Designing a minibinder against carboxymethylenebutenolidase

This site on carboxymethylenebutenolidase, from Alphaproteobacteria, mixes nonpolar side chains with charged and polar ones across several loops and helices. A binder has to cover the nonpolar surface while compensating any polar group that it deprives of water. All structures and binding outcomes here are computational predictions, untested by experiment.

Target sequence: MNKTPGFIDVTASDGHVLSAWSAGPPAATRSLVVVQEIFGVNHYIRSVCHKLADLGYRVMAPALFDRVSRGYERGYSREEAQEGMAIRRQLDEALALDDILAAAALLPGRKGIIGFCMGGTLCWQAASRSTAFDAAVGWYGTGIAADLDARLNCPVQLHYGDKDHAIPLEDALKVRDARPDAEVFIYDAGHGFGCTERASHVEPAATLAWQRSLAFFDRHLDRKPPVGSDR

Starting binder, 83 residues: MTPEEEMKELREFMKDFLKFLRKKGVENVSEEDVYDLYFLADFNFGQSEDPEIKGILDLIMKTPAEEMAEILKILVEIYKDLN

Folding the sequences together gives this model.
Amino acid sequence: MNKTPGFIDVTASDGHVLSAWSAGPPAATRSLVVVQEIFGVNHYIRSVCHKLADLGYRVMAPALFDRVSRGYERGYSREEAQEGMAIRRQLDEALALDDILAAAALLPGRKGIIGFCMGGTLCWQAASRSTAFDAAVGWYGTGIAADLDARLNCPVQLHYGDKDHAIPLEDALKVRDARPDAEVFIYDAGHGFGCTERASHVEPAATLAWQRSLAFFDRHLDRKPPVGSDR
Amino acid sequence: MTPEEEMKELREFMKDFLKFLRKKGVENVSEEDVYDLYFLADFNFGQSEDPEIKGILDLIMKTPAEEMAEILKILVEIYKDLN
């Protein structure tokens, strides 16, 4: 892995080669996989990687759309959202998980996973369908309410907006009520409230969700708990 | 954009989505299609200031995905009949 941010090649278990955006200290004791939305590993996702790298994480964001459209990177127009959703429908989730696992295998130290929208859903799947991660954080992940029989292999924290039309509030409440083994937070916000490059951004909610996300990783990715206190 | 123009865009969006479902086949409509509808509707209209559009989106939030899938199957049949 290199010290300069940039794309590197990652080879999945089936031989598929994908790009992954890599950042942060090569010998970090804690690492994160950052999982994209439906717009590719775009400027926003890379900015998330850089913020986490500045906090001392080794970070990798696998370009999951390389299986369908190599090098896919888009902004936030209506046409781009329709295009990204069409690519998403062609994406096999099991193969997307394999790509995530291949990226994780290159990371040092204790490993967490964080993701947004589609990536939030994939974090839930990574926590239930693999043992590669010590903690998973999903922001506004669609479809988790349809997968509540899943057995979790690591701690999970989920962040939802109560005005999110992509995820009916009843579904978010169903997840919270059915899965007391997951930490679930609901905010006065809509879908995509964490994305600083969209009008959907809600700063108070995003700030609190980030504080909670980072505290969650501190609790579960530290080499060992402090004696007496984790404050 | 005027409220009338934004409502027209919502109607065209729904029409286009139902055309997609019709090509897929009514028997193949699933909860995954509902989540796609919710995401795209939120993306396109979630920041609307129009009270009528807000009300439509809020109704979507209250409808469980299983029930919406059945509603979409009905709407696909109705749309087909209006061709």
């Amino acid at each position: 892995m290199n010290k300069t941010p940039g794309f590197i090649d990652v080879t999945a278990s089936d031989g598929h080669v994908l790009s992954a955006w890599s950042a942060g200290p090569p010998a970090a004791t804690r690492s994160l996989v950052v999982v994209q939305e439906i717009f590719g590993v775009n400027h926003y996702i890379r900015s998330v990687c850089h913020k986490l790298a500045d906090l001392g994480y080794r970070v990798m964001a696998p370009a999951l759309f390389d299986r369908v459209s190599r090098g896919y990177e888009r902004g936030y127009s209506r046409e781009e959202a329709q295009e990204g959703m069409a690519i998403r429908r062609q994406l096999d989730e099991a193969l997307a998980l394999d790509d995530i696992l291949a990226a994780a295998a290159l990371l040092p130290g204790r490993k967490g996973i964080i993701g947004f929208c589609m990536g939030g859903t994939l974090c839930w799947q990574a926590a239930s369908r693999s043992t590669a991660f010590d903690a998973a954080v999903g922001w506004y992940g669609t479809g988790i309410a349809a997968d509540l029989d899943a057995r979790l292999n690591c701690p999970v924290q989920l962040h939802y907006g109560d005005k999110d039309h992509a995820i009916p509030l009843e579904d978010a409440l169903k997840v919270r009520d059915a899965r007391p083994d997951a930490e679930v937070f609901i905010y006065d916000a809509g879908h995509g409230f964490g994305c600083t490059e969209r009008a959907s951004h809600v700063e108070p909610a995003a700030t609190l969700a980030w504080q909670r996300s980072l505290a969650f990783f501190d609790r579960h990715l530290d080499r060992k708990p402090p004696v007496g206190s984790d404050r | 954009m005027t409220p009338e123009e934004e409502m027209k865009e919502l109607r065209e969006f729904m029409k286009d989505f139902l055309k997609f479902l019709r090509k897929k086949g009514v028997e193949n409509v699933s909860e995954e299609d509902v989540y796609d509808l919710y995401f795209l509707a939120d993306f396109n209209f979630g920041q609307s200031e129009d009270p009528e559009i807000k009300g439509i989106l809020d109704l979507i939030m209250k409808t469980p995905a299983e029930e919406m899938a059945e509603i979409l199957k009905i709407l696909v049949e109705i749309y087909k009949d209006l061709n």

Each design is made from the incumbent, the best design so far, and substitutions carry forward only when they produce a new incumbent.

The first design changes binder asparagine 44 to leucine in helix 2, where Asn44 rests against target Arg78 and forms a backbone hydrogen bond with it. Predicted affinity is compromised. Leucine keeps both interactions, so the contacts do not explain the loss.

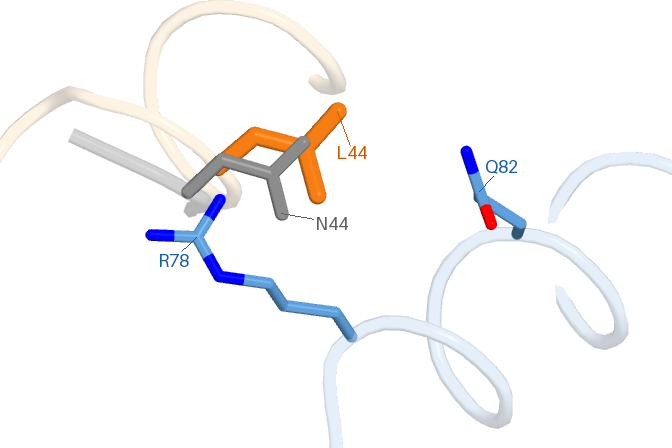
Asparagine 44 to leucine near target Arg78 and Gln82, with the old side chain gray, the new one orange and target residues blue. Throughout, dashed lines are the polar contacts of just the one model drawn; the text counts only contacts that most of the models share.

The next substitution is binder phenylalanine 43 to valine, at a helix 2 ring nestled among target Phe39, Tyr76, Ala81 and Arg198. This variant is predicted to be a far weaker binder than the incumbent. No reliable bound arrangement emerges, perhaps because valine is too short to fill the space.

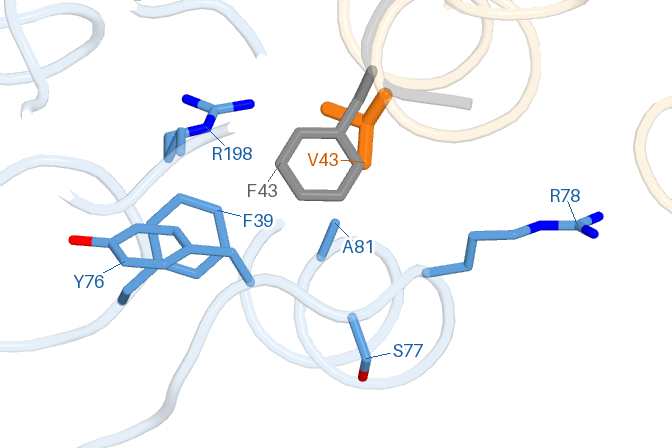
Phenylalanine 43 to valine, with target Phe39, Tyr76, Ala81 and Arg198.

Binder phenylalanine 43 to leucine replaces the same ring with a longer aliphatic group. Computed affinity decreases sharply, and the binder's placement is again uncertain. Hydrophobicity alone seems insufficient here, and a flat ring may matter.

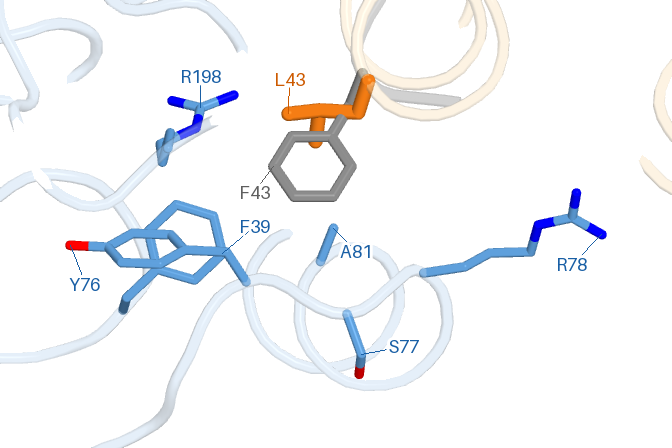
Phenylalanine 43 to leucine, with target Phe39, Tyr76, Ala81 and Arg198.

In helix 1, binder phenylalanine 20 to threonine removes a ring lying against target Arg89. Predicted affinity is essentially unaltered. Threonine only grazes target Gln82, and binder Gln47 leaves target Ala199, suggesting that neither former contact is essential.

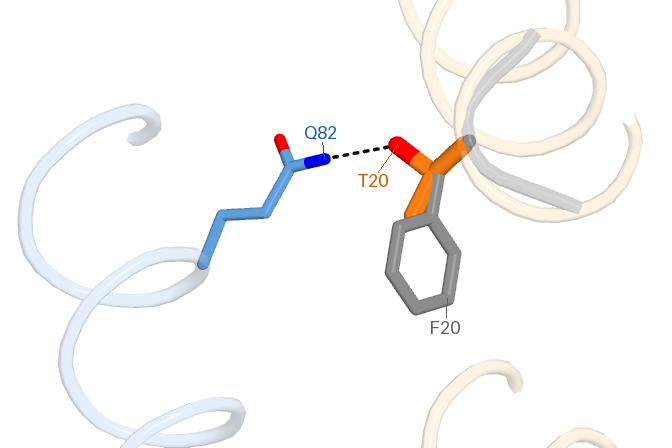
Phenylalanine 20 to threonine near target Gln82, with the old binder overlaid on the new pose.

Another design combines binder aspartate 36 to phenylalanine with methionine 61 to leucine. Asp36, in helix 2, touches target Met85 and forms a salt bridge with Arg89, while Met61, in helix 3, lies along target Lys163, Asp164 and His165. The variant is modelled as a weaker binder. Phenylalanine retains only target Met85, and leucine meets target His165 and Pro168. The lost salt bridge is a plausible cause, but neither substitution is tested alone.

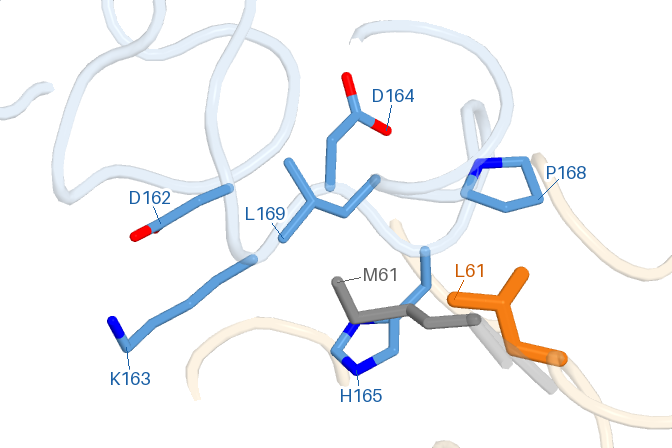
Methionine 61 to leucine, with target Lys163, Asp164, His165 and Pro168.

Binder tyrosine 38 to phenylalanine removes the hydroxyl from a helix 2 ring that covers target Ala166 and Pro168. Expected affinity is roughly maintained. The new ring merely skims target His165 and Ala166, so the hydroxyl and the closer fit probably contribute little.

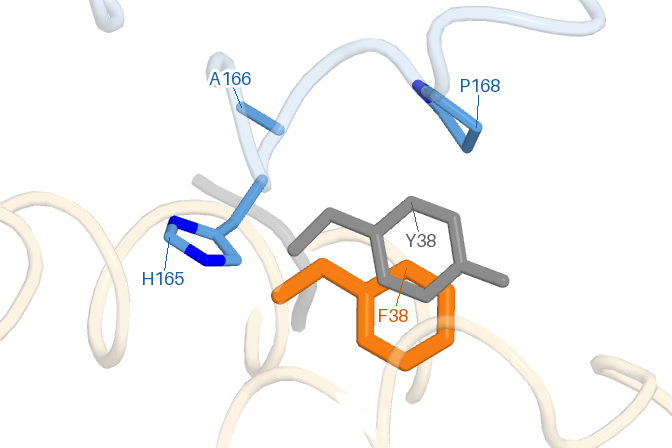
Tyrosine 38 to phenylalanine, with target His165, Ala166 and Pro168.

Binder aspartate 42 to methionine replaces a helix 2 carboxylate that sits near the like charge of target Asp164 and hydrogen bonds to the backbone and side chain of target His165. Predicted affinity is severely compromised, and no dependable pose is found. Methionine cannot reproduce those hydrogen bonds, which likely outweigh any repulsion.

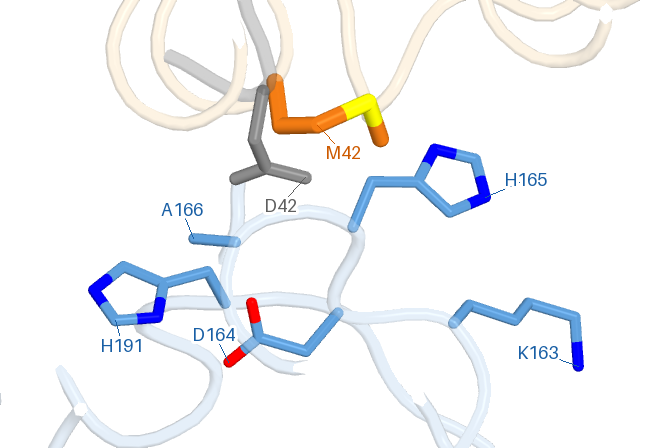
Aspartate 42 to methionine, with target Asp164, His165 and Ala166.

Binder phenylalanine 39 to serine comes with lysine 62 to histidine. The helix 2 ring reaches target Ile38, Met85, Cys117, Ala166 and His191, and the helix 3 lysine brushes target Glu170. The pair gives a much weaker predicted binder. Serine has only faint contact with target Met85, Thr142 and Ala166, histidine still brushes Glu170, and binder Phe20 parts from target Arg89. Vacating the ring's pocket is the likelier cause, though the two effects are not separated.

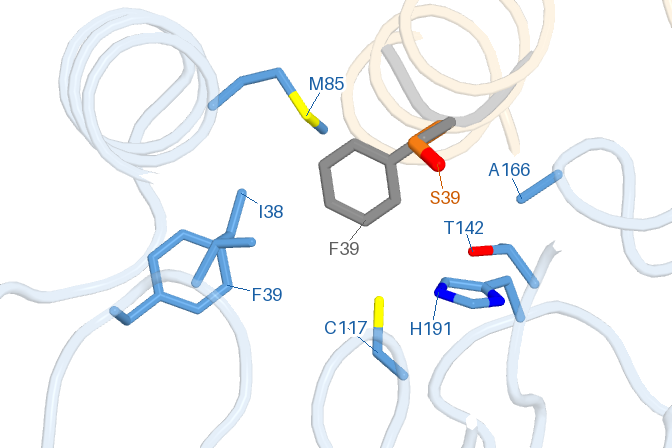
Phenylalanine 39 to serine, with target Ile38, Met85, Cys117, Ala166 and His191.

Binder aspartate 36 to glutamate lengthens the acid that contacts target Met85 and Arg89. Computed affinity increases, and this design becomes the incumbent. Glutamate keeps the Met85 contact and the Arg89 salt bridge. It gains no partner, but the extra methylene may let the charges meet with less strain.

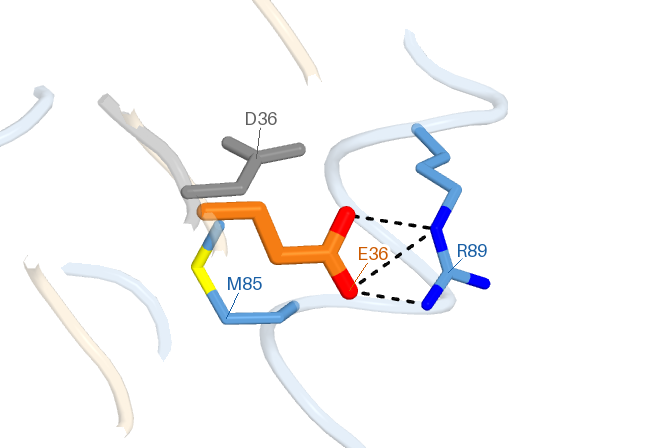
Aspartate 36 to glutamate, with target Met85 and Arg89.

On that background, binder phenylalanine 20 to tyrosine adds a hydroxyl to the ring beside target Arg89. Predicted affinity is compromised. Tyrosine stays against Arg89 and gains a hydrogen bond to it, so the contacts leave the decline unexplained.

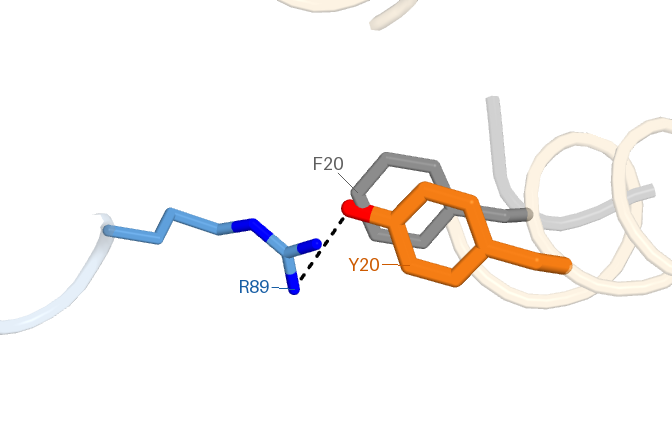
Phenylalanine 20 to tyrosine, with target Arg89.

The next design pairs binder phenylalanine 20 to tyrosine with methionine 61 to alanine, changing the ring at target Arg89 and the chain along target Lys163, Asp164 and His165. It is a stronger predicted binder, and both substitutions join Glu36 in the incumbent. Tyrosine again hydrogen bonds to Arg89, alanine touches only His165, and binder Asp58 gains a hydrogen bond to that histidine. Since tyrosine alone is unfavorable, the gain appears to depend on alanine, which may make room for Asp58 to approach.

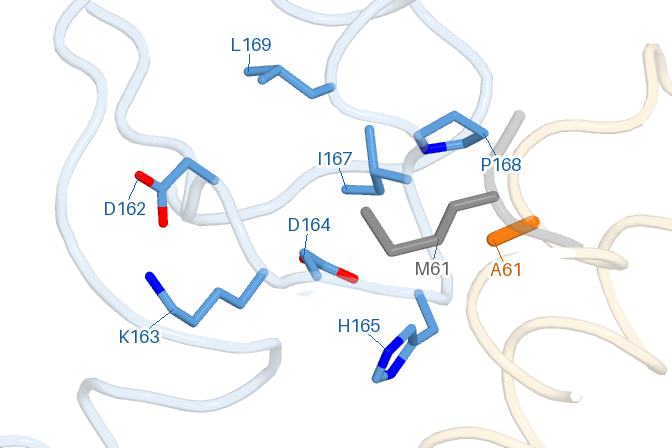
Methionine 61 to alanine, with target Lys163, Asp164 and His165.

Binder tyrosine 38 to arginine replaces a ring that now only skims target His165, Ala166 and Pro168. Modelled affinity increases, and Arg38 enters the incumbent. Its contacts are equally light and do not account for the gain. Longer-range attraction to target Asp171 is one possibility.

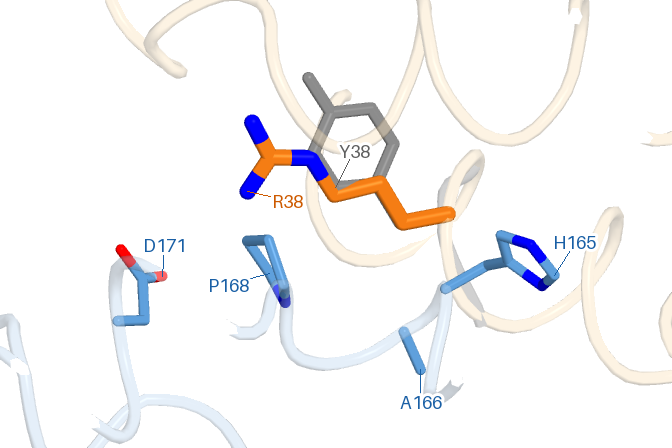
Tyrosine 38 to arginine, with target His165, Ala166, Pro168 and Asp171.

Binder arginine 38 to isoleucine puts a branched, neutral group beside those same target residues. Predicted affinity is about unaltered, so arginine stays. Isoleucine grazes target His165 and Ala166. Elsewhere, target Arg89 loses packing against binder Tyr20 and Glu36, forms a salt bridge with binder Asp33 and nears the like charge of binder Lys24. Binder Tyr35 gains target Met85, while binder Phe39 loses target Ala166. These shifts may offset one another, and a positive charge at position 38 seems optional.

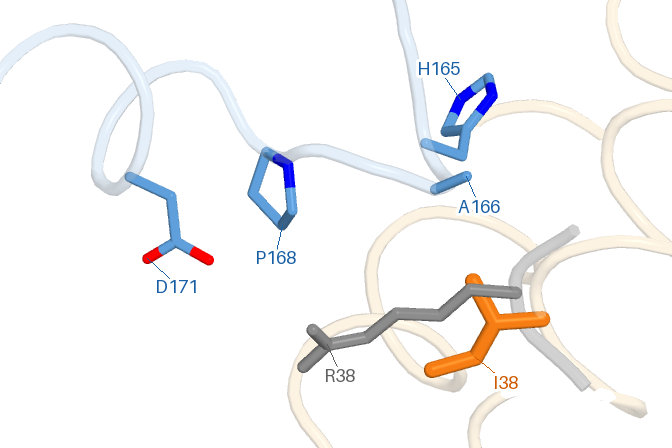
Arginine 38 to isoleucine, with target His165, Ala166, Pro168 and Asp171.

Binder phenylalanine 43 to leucine returns in the current incumbent, where the ring contacts target Phe39, Tyr76, Ser77, Arg78, Ala81 and Arg198. This variant is expected to bind far more weakly. Leucine reaches only target Phe39 and Ala81, and binder Leu40 loses its contact with Ala81. Gains elsewhere apparently cannot compensate for the missing ring.

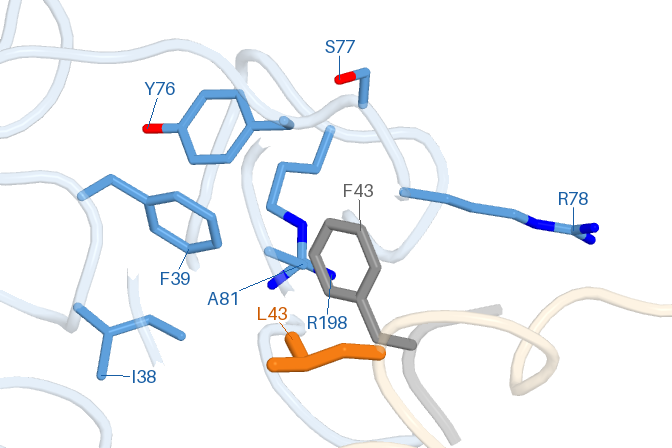
Phenylalanine 43 to leucine, with target Phe39, Tyr76, Ser77, Arg78, Ala81 and Arg198.

Binder tyrosine 20 to valine removes the ring and hydroxyl that engage target Arg89. Computed affinity is roughly maintained, and the incumbent stands. Valine finds no lasting partner on the target, again suggesting that contact from this position is dispensable.

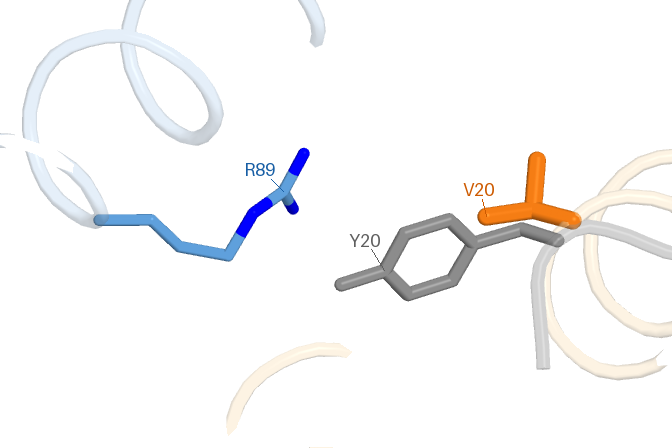
Tyrosine 20 to valine, with target Arg89.

Binder phenylalanine 43 to histidine puts a smaller, polar ring in the space lined by target Phe39, Tyr76, Ser77, Arg78, Ala81 and Arg198. Predicted affinity is essentially unaltered, and phenylalanine stays. Histidine fits against target Phe39, Tyr76 and Ala81, and hydrogen bonds to Arg198 and the Tyr76 backbone. Its flat shape and polar bonds plausibly supply what valine and leucine cannot.

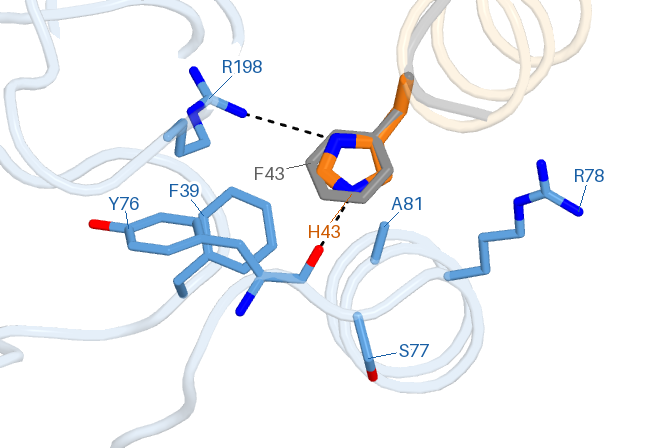
Phenylalanine 43 to histidine, with target Phe39, Tyr76, Ala81 and Arg198.

The best design overall carries phenylalanine 20 to tyrosine, aspartate 36 to glutamate, tyrosine 38 to arginine and methionine 61 to alanine. It is predicted to bind far better than the start, with a confidently modelled interface.

Final sequence: MTPEEEMKELREFMKDFLKYLRKKGVENVSEEDVYELRFLADFNFGQSEDPEIKGILDLIAKTPAEEMAEILKILVEIYKDLN

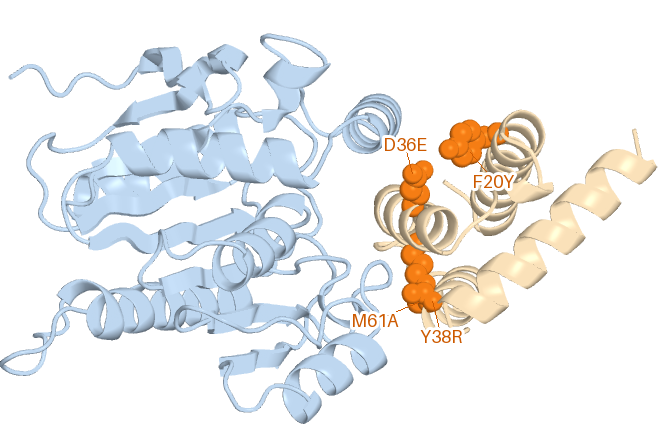
The final complex, with the target pale blue, the binder pale orange and side chains that differ from the start as orange spheres.

The predictions favor an interface carried by binder helix 2. Position 43 needs a flat ring, either phenylalanine or histidine, against target Phe39, Tyr76 and Ala81. Position 42 favors aspartate, hydrogen bonded to target His165, and position 36 favors glutamate, paired with target Arg89. Binder Phe39 is worth keeping near target Met85, Cys117 and His191, although that evidence comes from a double substitution.

Around this core, the predictions favor a small residue at binder position 61, tested only alongside Tyr20, and arginine or isoleucine at 38, while position 20 tolerates losing its ring. They argue against valine or leucine at 43, methionine at 42 and leucine at 44, and, less directly, against shrinking 39 or removing the acid at 36.